Engineer: The target is the DUF4276 family protein from Acinetobacter.

Target sequence: MENLHFFIACEDQLAKALCVKLIRSILPDATYNEPIVTGGCGELRKKVEPFLKIAAKNGFATLILTDLDQIVDAKALRETWLNNLNVPERFFLHISVREAESWVLADSQGFSNWALIPKNKIPRVPDEERNIKEKLILIFKKYSNSKFVADILPLASSKNAKVGIGYNARLIEFVDNYWSIDNAILNSTSLKKSVDDLKMMLSKIHK

Starting binder: SKAEREVFILIAQAELLRELMKVSEYDFSDEIKEINDMIDLLEENGSKETREKAKRFAKKMLEKYLAKN

A model of the two together, with the target as the first chain:
């Protein structure tokens, strides 16, 4: 074996799609519960200690995906959330830098083909973008020839919306059907770390 | 046994729900009861159909019951 079973938690539906894609792609024999989607990082942080306890059980693993957001770096976030706790081998705290959209845009060729945006308009190093969500909206607005642009962009009449009503659904469609992990890890160090952690666990299972 | 893996997954899921109740305001007592009922069914009847039902149940458990709160 052996087939690991995962419990998964994340902040939103896009992060959920990324978690499932990573597990299915890197650990195809693993099973998992439907991910817990908390809607906020405070509720997500509360899942750490329960997940640490479950990850210590033989045959199980746990994964939390959170955004770095405005925290200085991933090391600082890990120190804050894990607070010198004993972290079992099969517990994963994955941190997208600075948001999950950075991992999406890291597959620049796939995103270019899907969104009909010239590749050279997509950030070369998405992890370095200060506000990747705003950047994504801007490049769709300026450069996309796709028929679904209206789903992505906020309505002009909406004062407070930063994204369109179909934003998450369209990005999830991209992640589920087109997003290439092999391409994305070339452009996102935060994603590459997450992928490497899962591959290391895979290599240990096969021993 | 044929159903042994599904039972182990459900036991771990119930344990996770108990741990989550310690750190959240969610009450998972009904969900834990449903899990225990599924474990009993698997231990009584480990047929291929029951095992597939349990796999689908386990995959959807937390999503279903978190929406309640």
């Amino acid at each position: 074996m052996e087939n690991l079973h995962f419990f998964i938690a994340c902040e939103d539906q896009l992060a959920k799609a990324l978690c499932v894609k990573l597990i299915r792609s890197i650990l195809p024999d693993a099973t998992y519960n439907e991910p817990i989607v908390t809607g906020g990082c405070g509720e997500l942080r509360k899942k750490v200690e329960p997940f640490l306890k479950i990850a210590a059980k033989n045959g199980f693993a746990t994964l939390i995906l959170t955004d770095l957001d405005q925290i200085v770096d991933a090391k600082a976030l890990r120190e804050t959330w894990l607070n010198n706790l004993n972290v079992p081998e099969r517990f994963f705290l994955h941190i997208s830098v600075r948001e999950a959209e950075s991992w999406v845009l890291a597959d620049s060729q796939g995103f270019s083909n899907w969104a009909l945006i010239p590749k050279n308009k997509i950030p070369r190093v998405p992890d370095e973008e200060r506000n990747i969500k705003e950047k994504l909206i801007l490049i769709f607005k300026k450069y996309s020839n796709s028929k679904f642009v209206a789903d992505i962009l906020p309505l002009a009449s909406s004062k407070n919306a930063k994204v369109g009503i179909g934003y998450n659904a369209r990005l999830i469609e991209f992640v589920d059907n087109y997003w290439s992990i092999d391409n994305a890890i070339l452009n996102s160090t935060s994603l590459k770390k997450s992928v490497d952690d899962l591959k290391m666990m895979l290599s240990k299972i096969h021993k | 046994s044929k159903a042994e893996r599904e039972v182990f997954i459900l036991i771990a899921q119930a344990e996770l729900l108990r741990e989550l109740m310690k750190v959240s305001e969610y009450d998972f007592s009904d969900e834990i009861k449903e899990i225990n009922d599924m474990i009993d069914l698997l231990e009584e009847n480990g047929s291929k159909e029951t095992r597939e039902k349990a796999k689908r149940f386990a995959k959807k458990m937390l999503e279903k019951y978190l929406a309640k709160n």

Analyst: All structures and binding effects here are computed predictions, and none is measured.

Engineer: Is Lys53→Glu in the binder bad news for binding?

Analyst: Yes, predicted binding suffers badly. The binder's Lys53, in helix 3, has no steady contact with the target, yet the mutant cannot be placed reliably. The charge reversal might matter indirectly, but the contacts don't explain the loss.

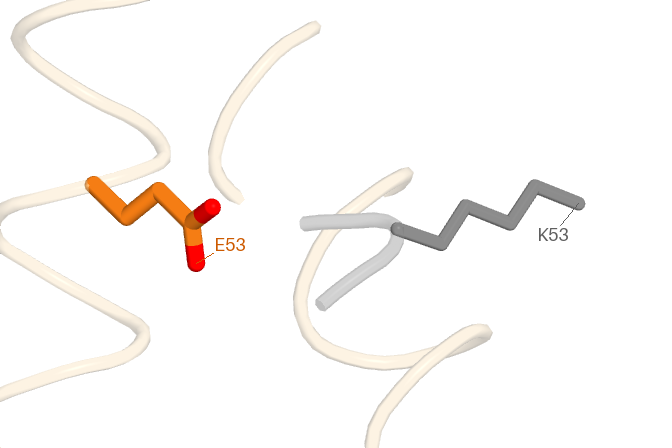
Lys53→Glu laid onto the earlier pose, with the old side chain gray and the new one orange; target residues, blue in these close-ups, are too distant to appear. Throughout, dashed lines are the polar contacts of just the one model drawn; the text counts only contacts that most of the models share.

Engineer: Does Ile9→Leu help or hurt?

Analyst: It hurts predicted binding severely. Ile9, in the binder's helix 1, rests against His5 on a target strand, and leucine leaves no dependable pose. The two side chains are equally large and similarly greasy, so exact shape probably matters here.

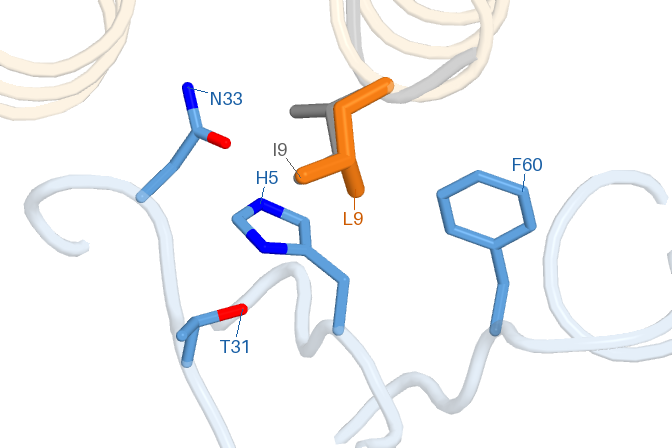
Ile9→Leu laid onto the earlier pose, near target His5, Thr31, Asn33 and Phe60.

Engineer: What happens to binding if we go with Leu20→Arg?

Analyst: It is predicted to get much weaker. The binder's Leu20, in helix 1, lies against the target's Lys47 and Pro50, while the mutant has no convincing placement. Arginine plausibly spoils a nonpolar contact and brings positive charge beside that lysine.

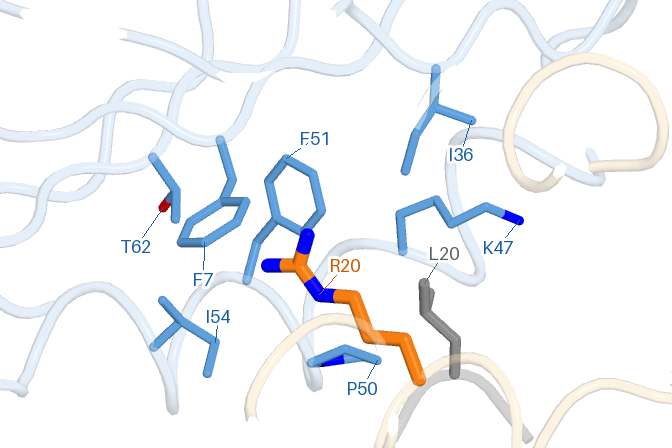
Leu20→Arg laid onto the earlier pose, with target residues including Ile36, Lys47, Pro50 and Phe51.

Engineer: If you tried Gln13→Lys with Lys59→Val, what would you anticipate?

Analyst: A steep decline in predicted binding, with no trustworthy pose. The binder's Gln13, in helix 1, touches target Phe7 and hydrogen-bonds to Asn33, while its Lys59, in helix 3, only grazes target Asn33 and Glu34. Lysine may be a poor stand-in for that hydrogen bond, but either replacement could be responsible.

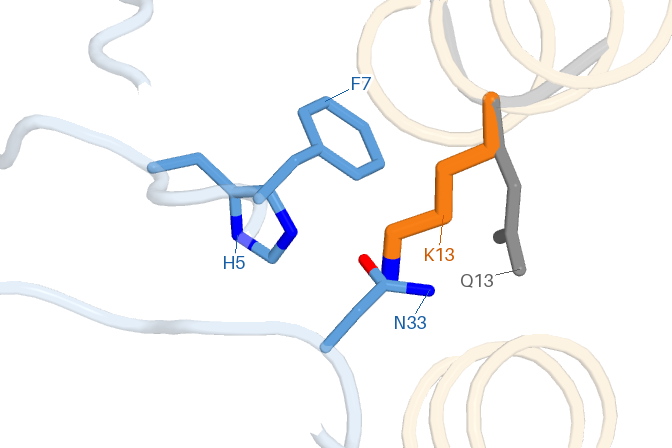
Gln13→Lys laid onto the earlier pose, near target His5, Phe7 and Asn33.

Engineer: Would you expect Glu19→Met with Lys59→Ile to help the binder engage?

Analyst: No, the pair should greatly hinder engagement. Glu19, in the binder's helix 1, leans on target Pro50 and forms a salt bridge with the target's own Lys53. Methionine cannot make that bridge, which may be why no reliable pose emerges. However, this mutant also loses the binder's Lys59, like the previous one, so the cause stays open.

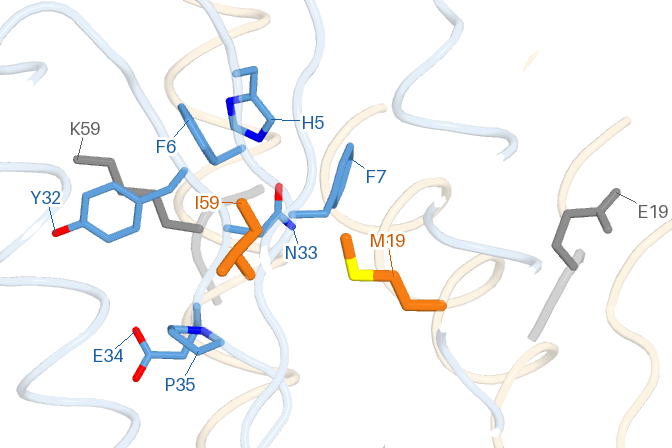
Lys59→Ile and Glu19→Met laid onto the earlier pose, with target residues including Phe7, Asn33 and Glu34.

Engineer: Are Arg5→Leu and Phe8→Met together bad news?

Analyst: Yes, predicted binding suffers heavily, and the placement becomes uncertain. Early in helix 1, the binder's Arg5 hydrogen-bonds to target Thr31 and the backbone of Asn3, while its Phe8 just brushes target Phe60. Leucine's side chain cannot donate those bonds, though this pair doesn't separate the two effects.

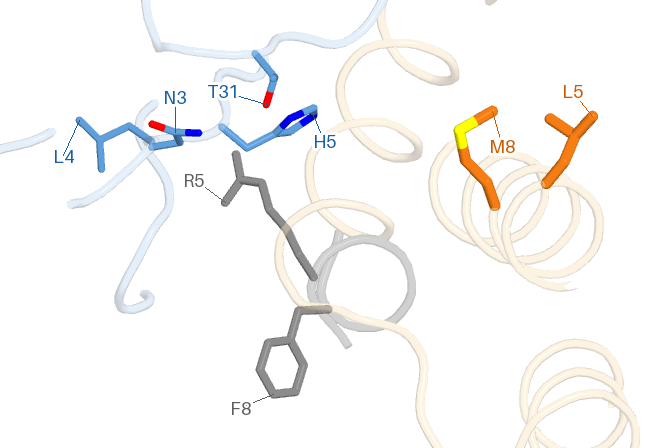
Arg5→Leu and Phe8→Met laid onto the earlier pose, near target Asn3, Leu4, His5 and Thr31.

Engineer: Does Arg5→Met alone help or hurt?

Analyst: It hurts predicted binding sharply, again without a credible pose. Methionine keeps a long, flexible chain but lacks arginine's charged, hydrogen-bonding tip. That suggests the target's loop residues Asn3 and Thr31 need a polar partner.

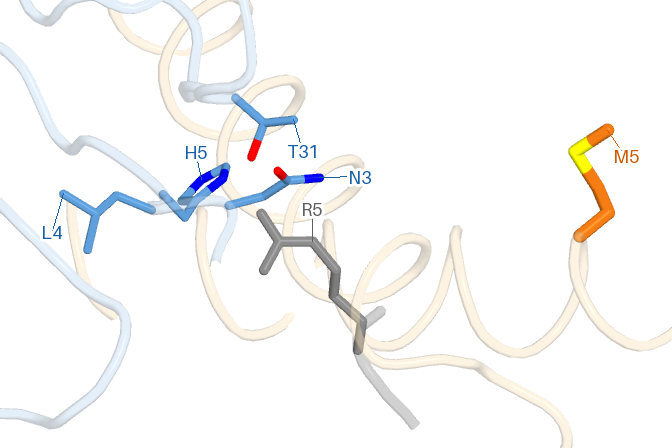
Arg5→Met laid onto the earlier pose, near target Asn3, Leu4, His5 and Thr31.

Engineer: What happens with Ala12→Gly?

Analyst: Predicted binding improves, and this mutant becomes the current lead. Ala12, in the binder's helix 1, sits against target Phe7 and Phe60, whereas glycine only skims them and Ile54. The binder's Phe8 now settles against target Gly59 and Phe60, and Arg5 gains a hydrogen bond to the target's Leu4 backbone, though binder Val23 loses touch with target Lys46. Glycine usually costs helix stability, but removing the methyl group may let this helix seat better.

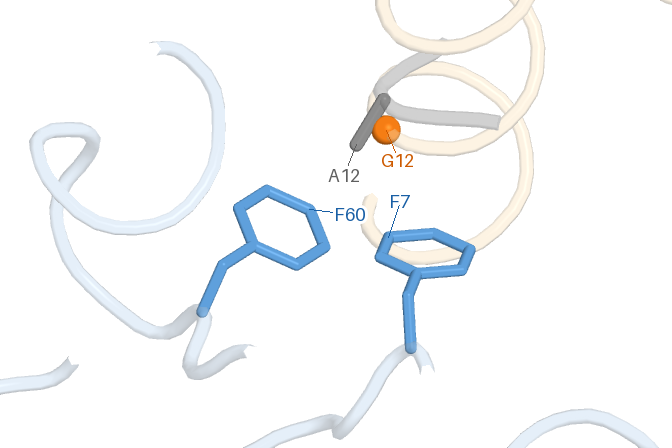
Ala12→Gly beside target Phe7 and Phe60.

Engineer: If you tried Glu25→Asp on the current lead, what would you anticipate?

Analyst: Essentially no change in predicted binding, so we keep glutamate. This position lies in a binder loop, where neither residue steadily touches the target, and the negative charge is preserved.

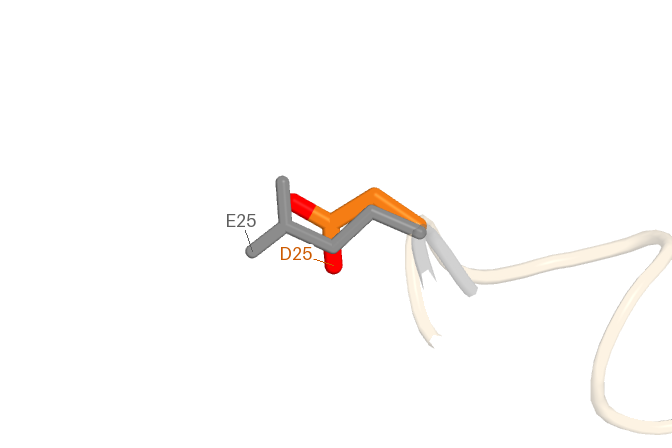
Glu25→Asp, with no target residue close enough to be drawn.

Engineer: Would you expect Ile9→His to help engagement?

Analyst: No, it should hinder it considerably. The binder's isoleucine contact with target His5 gives way to an unresolved pose. A flat, polar ring differs from isoleucine even more than leucine does, which supports the idea of a shape-sensitive fit.

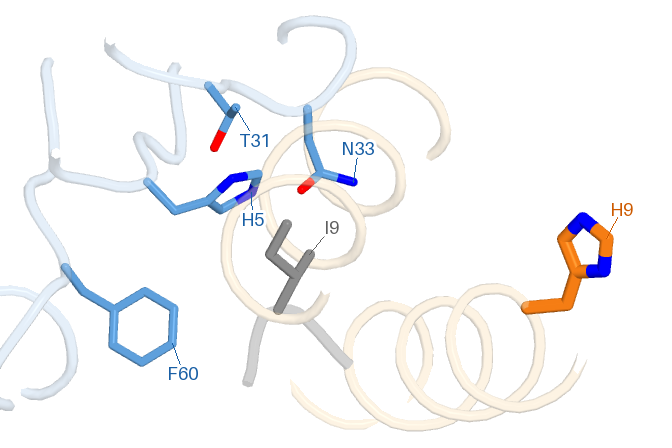
Ile9→His laid onto the earlier pose, near target His5, Thr31, Asn33 and Phe60.

Engineer: Is Gly12→Val bad news?

Analyst: Yes, predicted binding falls a long way. The binder's glycine lightly meets target Phe7, Ile54 and Phe60, while valine yields no reliable arrangement. With glycine ahead of alanine and valine well behind, there seems to be very little room against those rings.

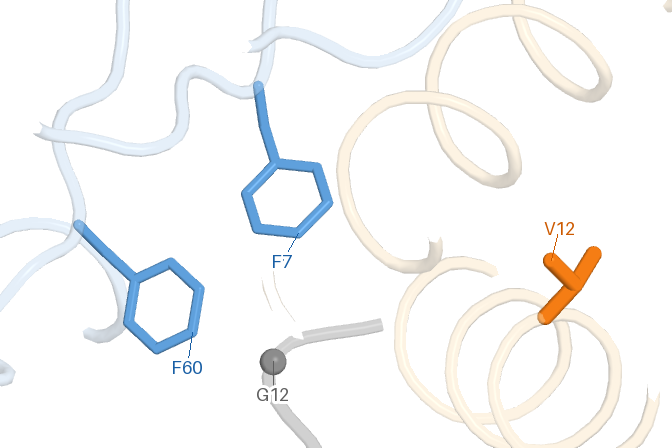
Gly12→Val laid onto the earlier pose, beside target Phe7 and Phe60.

Engineer: Does Val23→Ile with Leu66→Lys help or hurt?

Analyst: It hurts predicted binding a great deal. In the binder's helix 1, Ile23 keeps valine's contact with target Pro50 and reaches Lys46 too. In helix 3, Lys66 gives up leucine's contact with target Ile36, and the pose shifts. Losing that nonpolar contact may contribute, but neither replacement is tested alone.

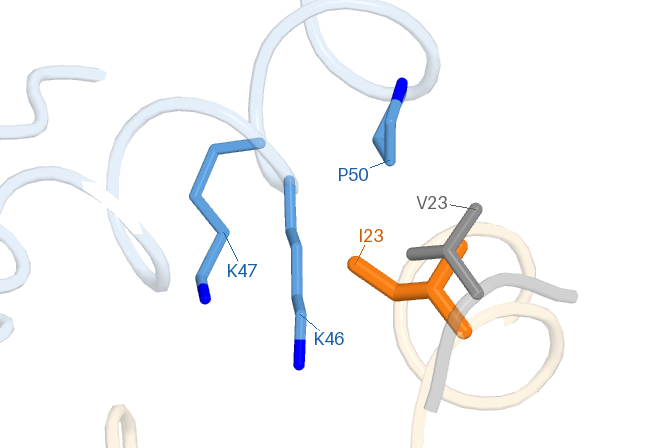
Val23→Ile beside target Lys46, Lys47 and Pro50.

Engineer: What happens if we go with Ile9→Thr and Val23→Tyr?

Analyst: Binding is predicted to get far weaker, with no settled pose. The binder's Ile9 against target His5 becomes smaller and more polar, while its Val23 against target Pro50 becomes much bulkier. Earlier results make position 9 a suspect, although tyrosine could also crowd the target helix.

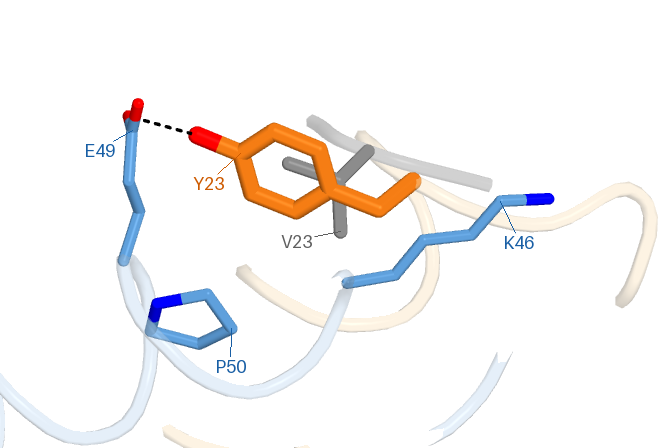
Val23→Tyr beside target Lys46, Glu49 and Pro50.

Engineer: If you tried Gln13→Glu with Leu20→Met, what would you anticipate?

Analyst: A large improvement in predicted binding, making this the current lead, with Gly12 retained. The binder's Glu13 keeps the contact with target Phe7 and the hydrogen bond to Asn33. Its Met20 still meets target Lys47 and Pro50 and also reaches Ile36. Elsewhere, binder Glu15 gains a salt bridge with target Lys57, and binder Tyr65 lies along target Lys47 and hydrogen-bonds to it. The binder's Leu62 and Leu66 lose contact with target Asn33 and Ile36, respectively.

Methionine's flexible reach and glutamate's negative charge may both suit this lysine-rich face, but the credit can't be divided.

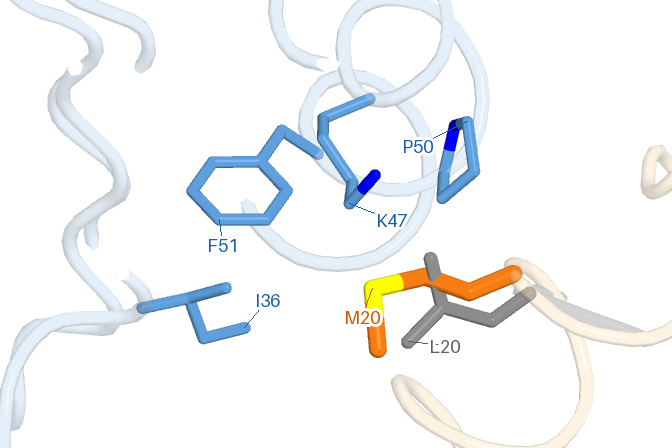
Leu20→Met among target Ile36, Lys47, Pro50 and Phe51.

Engineer: Would you expect Phe8→Ile to help engagement?

Analyst: No, predicted engagement seems about the same, so phenylalanine stays. The binder's Ile8 loses the contact with target Gly59 but keeps the one with Phe60, suggesting that an aromatic ring isn't essential here.

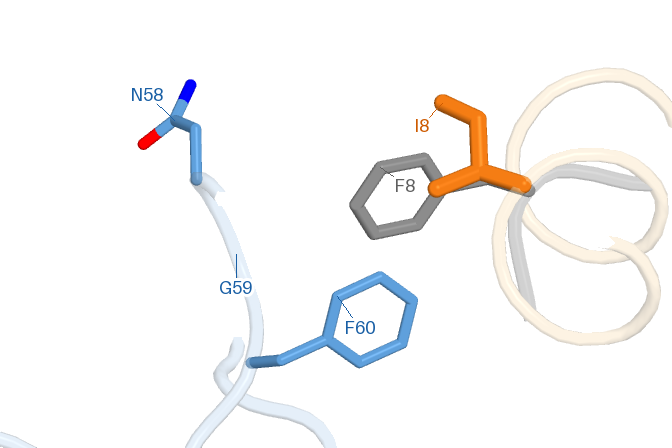
Phe8→Ile beside target Asn58, Gly59 and Phe60.

Engineer: Which design comes out best overall?

Analyst: The one carrying Ala12→Gly, Gln13→Glu and Leu20→Met. It is predicted to bind far better than the starting binder, and its modelled interface is confident.

Final binder: SKAEREVFILIGEAELLREMMKVSEYDFSDEIKEINDMIDLLEENGSKETREKAKRFAKKMLEKYLAKN

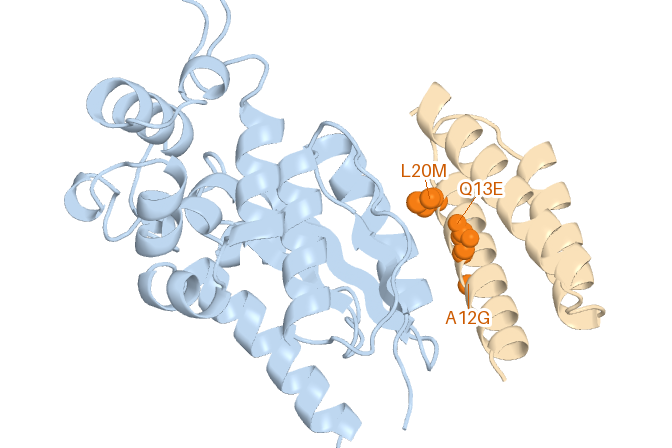
The final complex, with the target pale blue, the binder pale orange and the side chains that differ from the start as orange spheres.

Engineer: So what does this target want from a binder?

Analyst: The predictions favor an interface carried mainly by the binder's helix 1. At one end, Arg5 hydrogen-bonds to target Asn3 and Thr31, Ile9 fits against target His5, and phenylalanine or isoleucine at position 8 covers target Phe60. Position 12 does best as glycine.

Further along, the binder's Leu16, never varied here, contacts target Phe7, Pro50, Phe51 and Ile54, with binder Met20 and Val23 extending the nonpolar surface. The binder's Glu13 hydrogen-bonds to target Asn33, its Glu15 and Glu19 pair with target Lys57 and Lys53, and Tyr65 from helix 3 engages target Lys47.

The predictions argue against removing the binder's polar tip at position 5, reshaping Ile9, adding bulk at 12, placing arginine at 20, or reversing the charge of its own Lys53. Lysine at 13 or 66, methionine at 19, larger residues at 23 and branched nonpolar residues at 59 also warrant caution, though they fare poorly only in paired replacements and are never tested alone.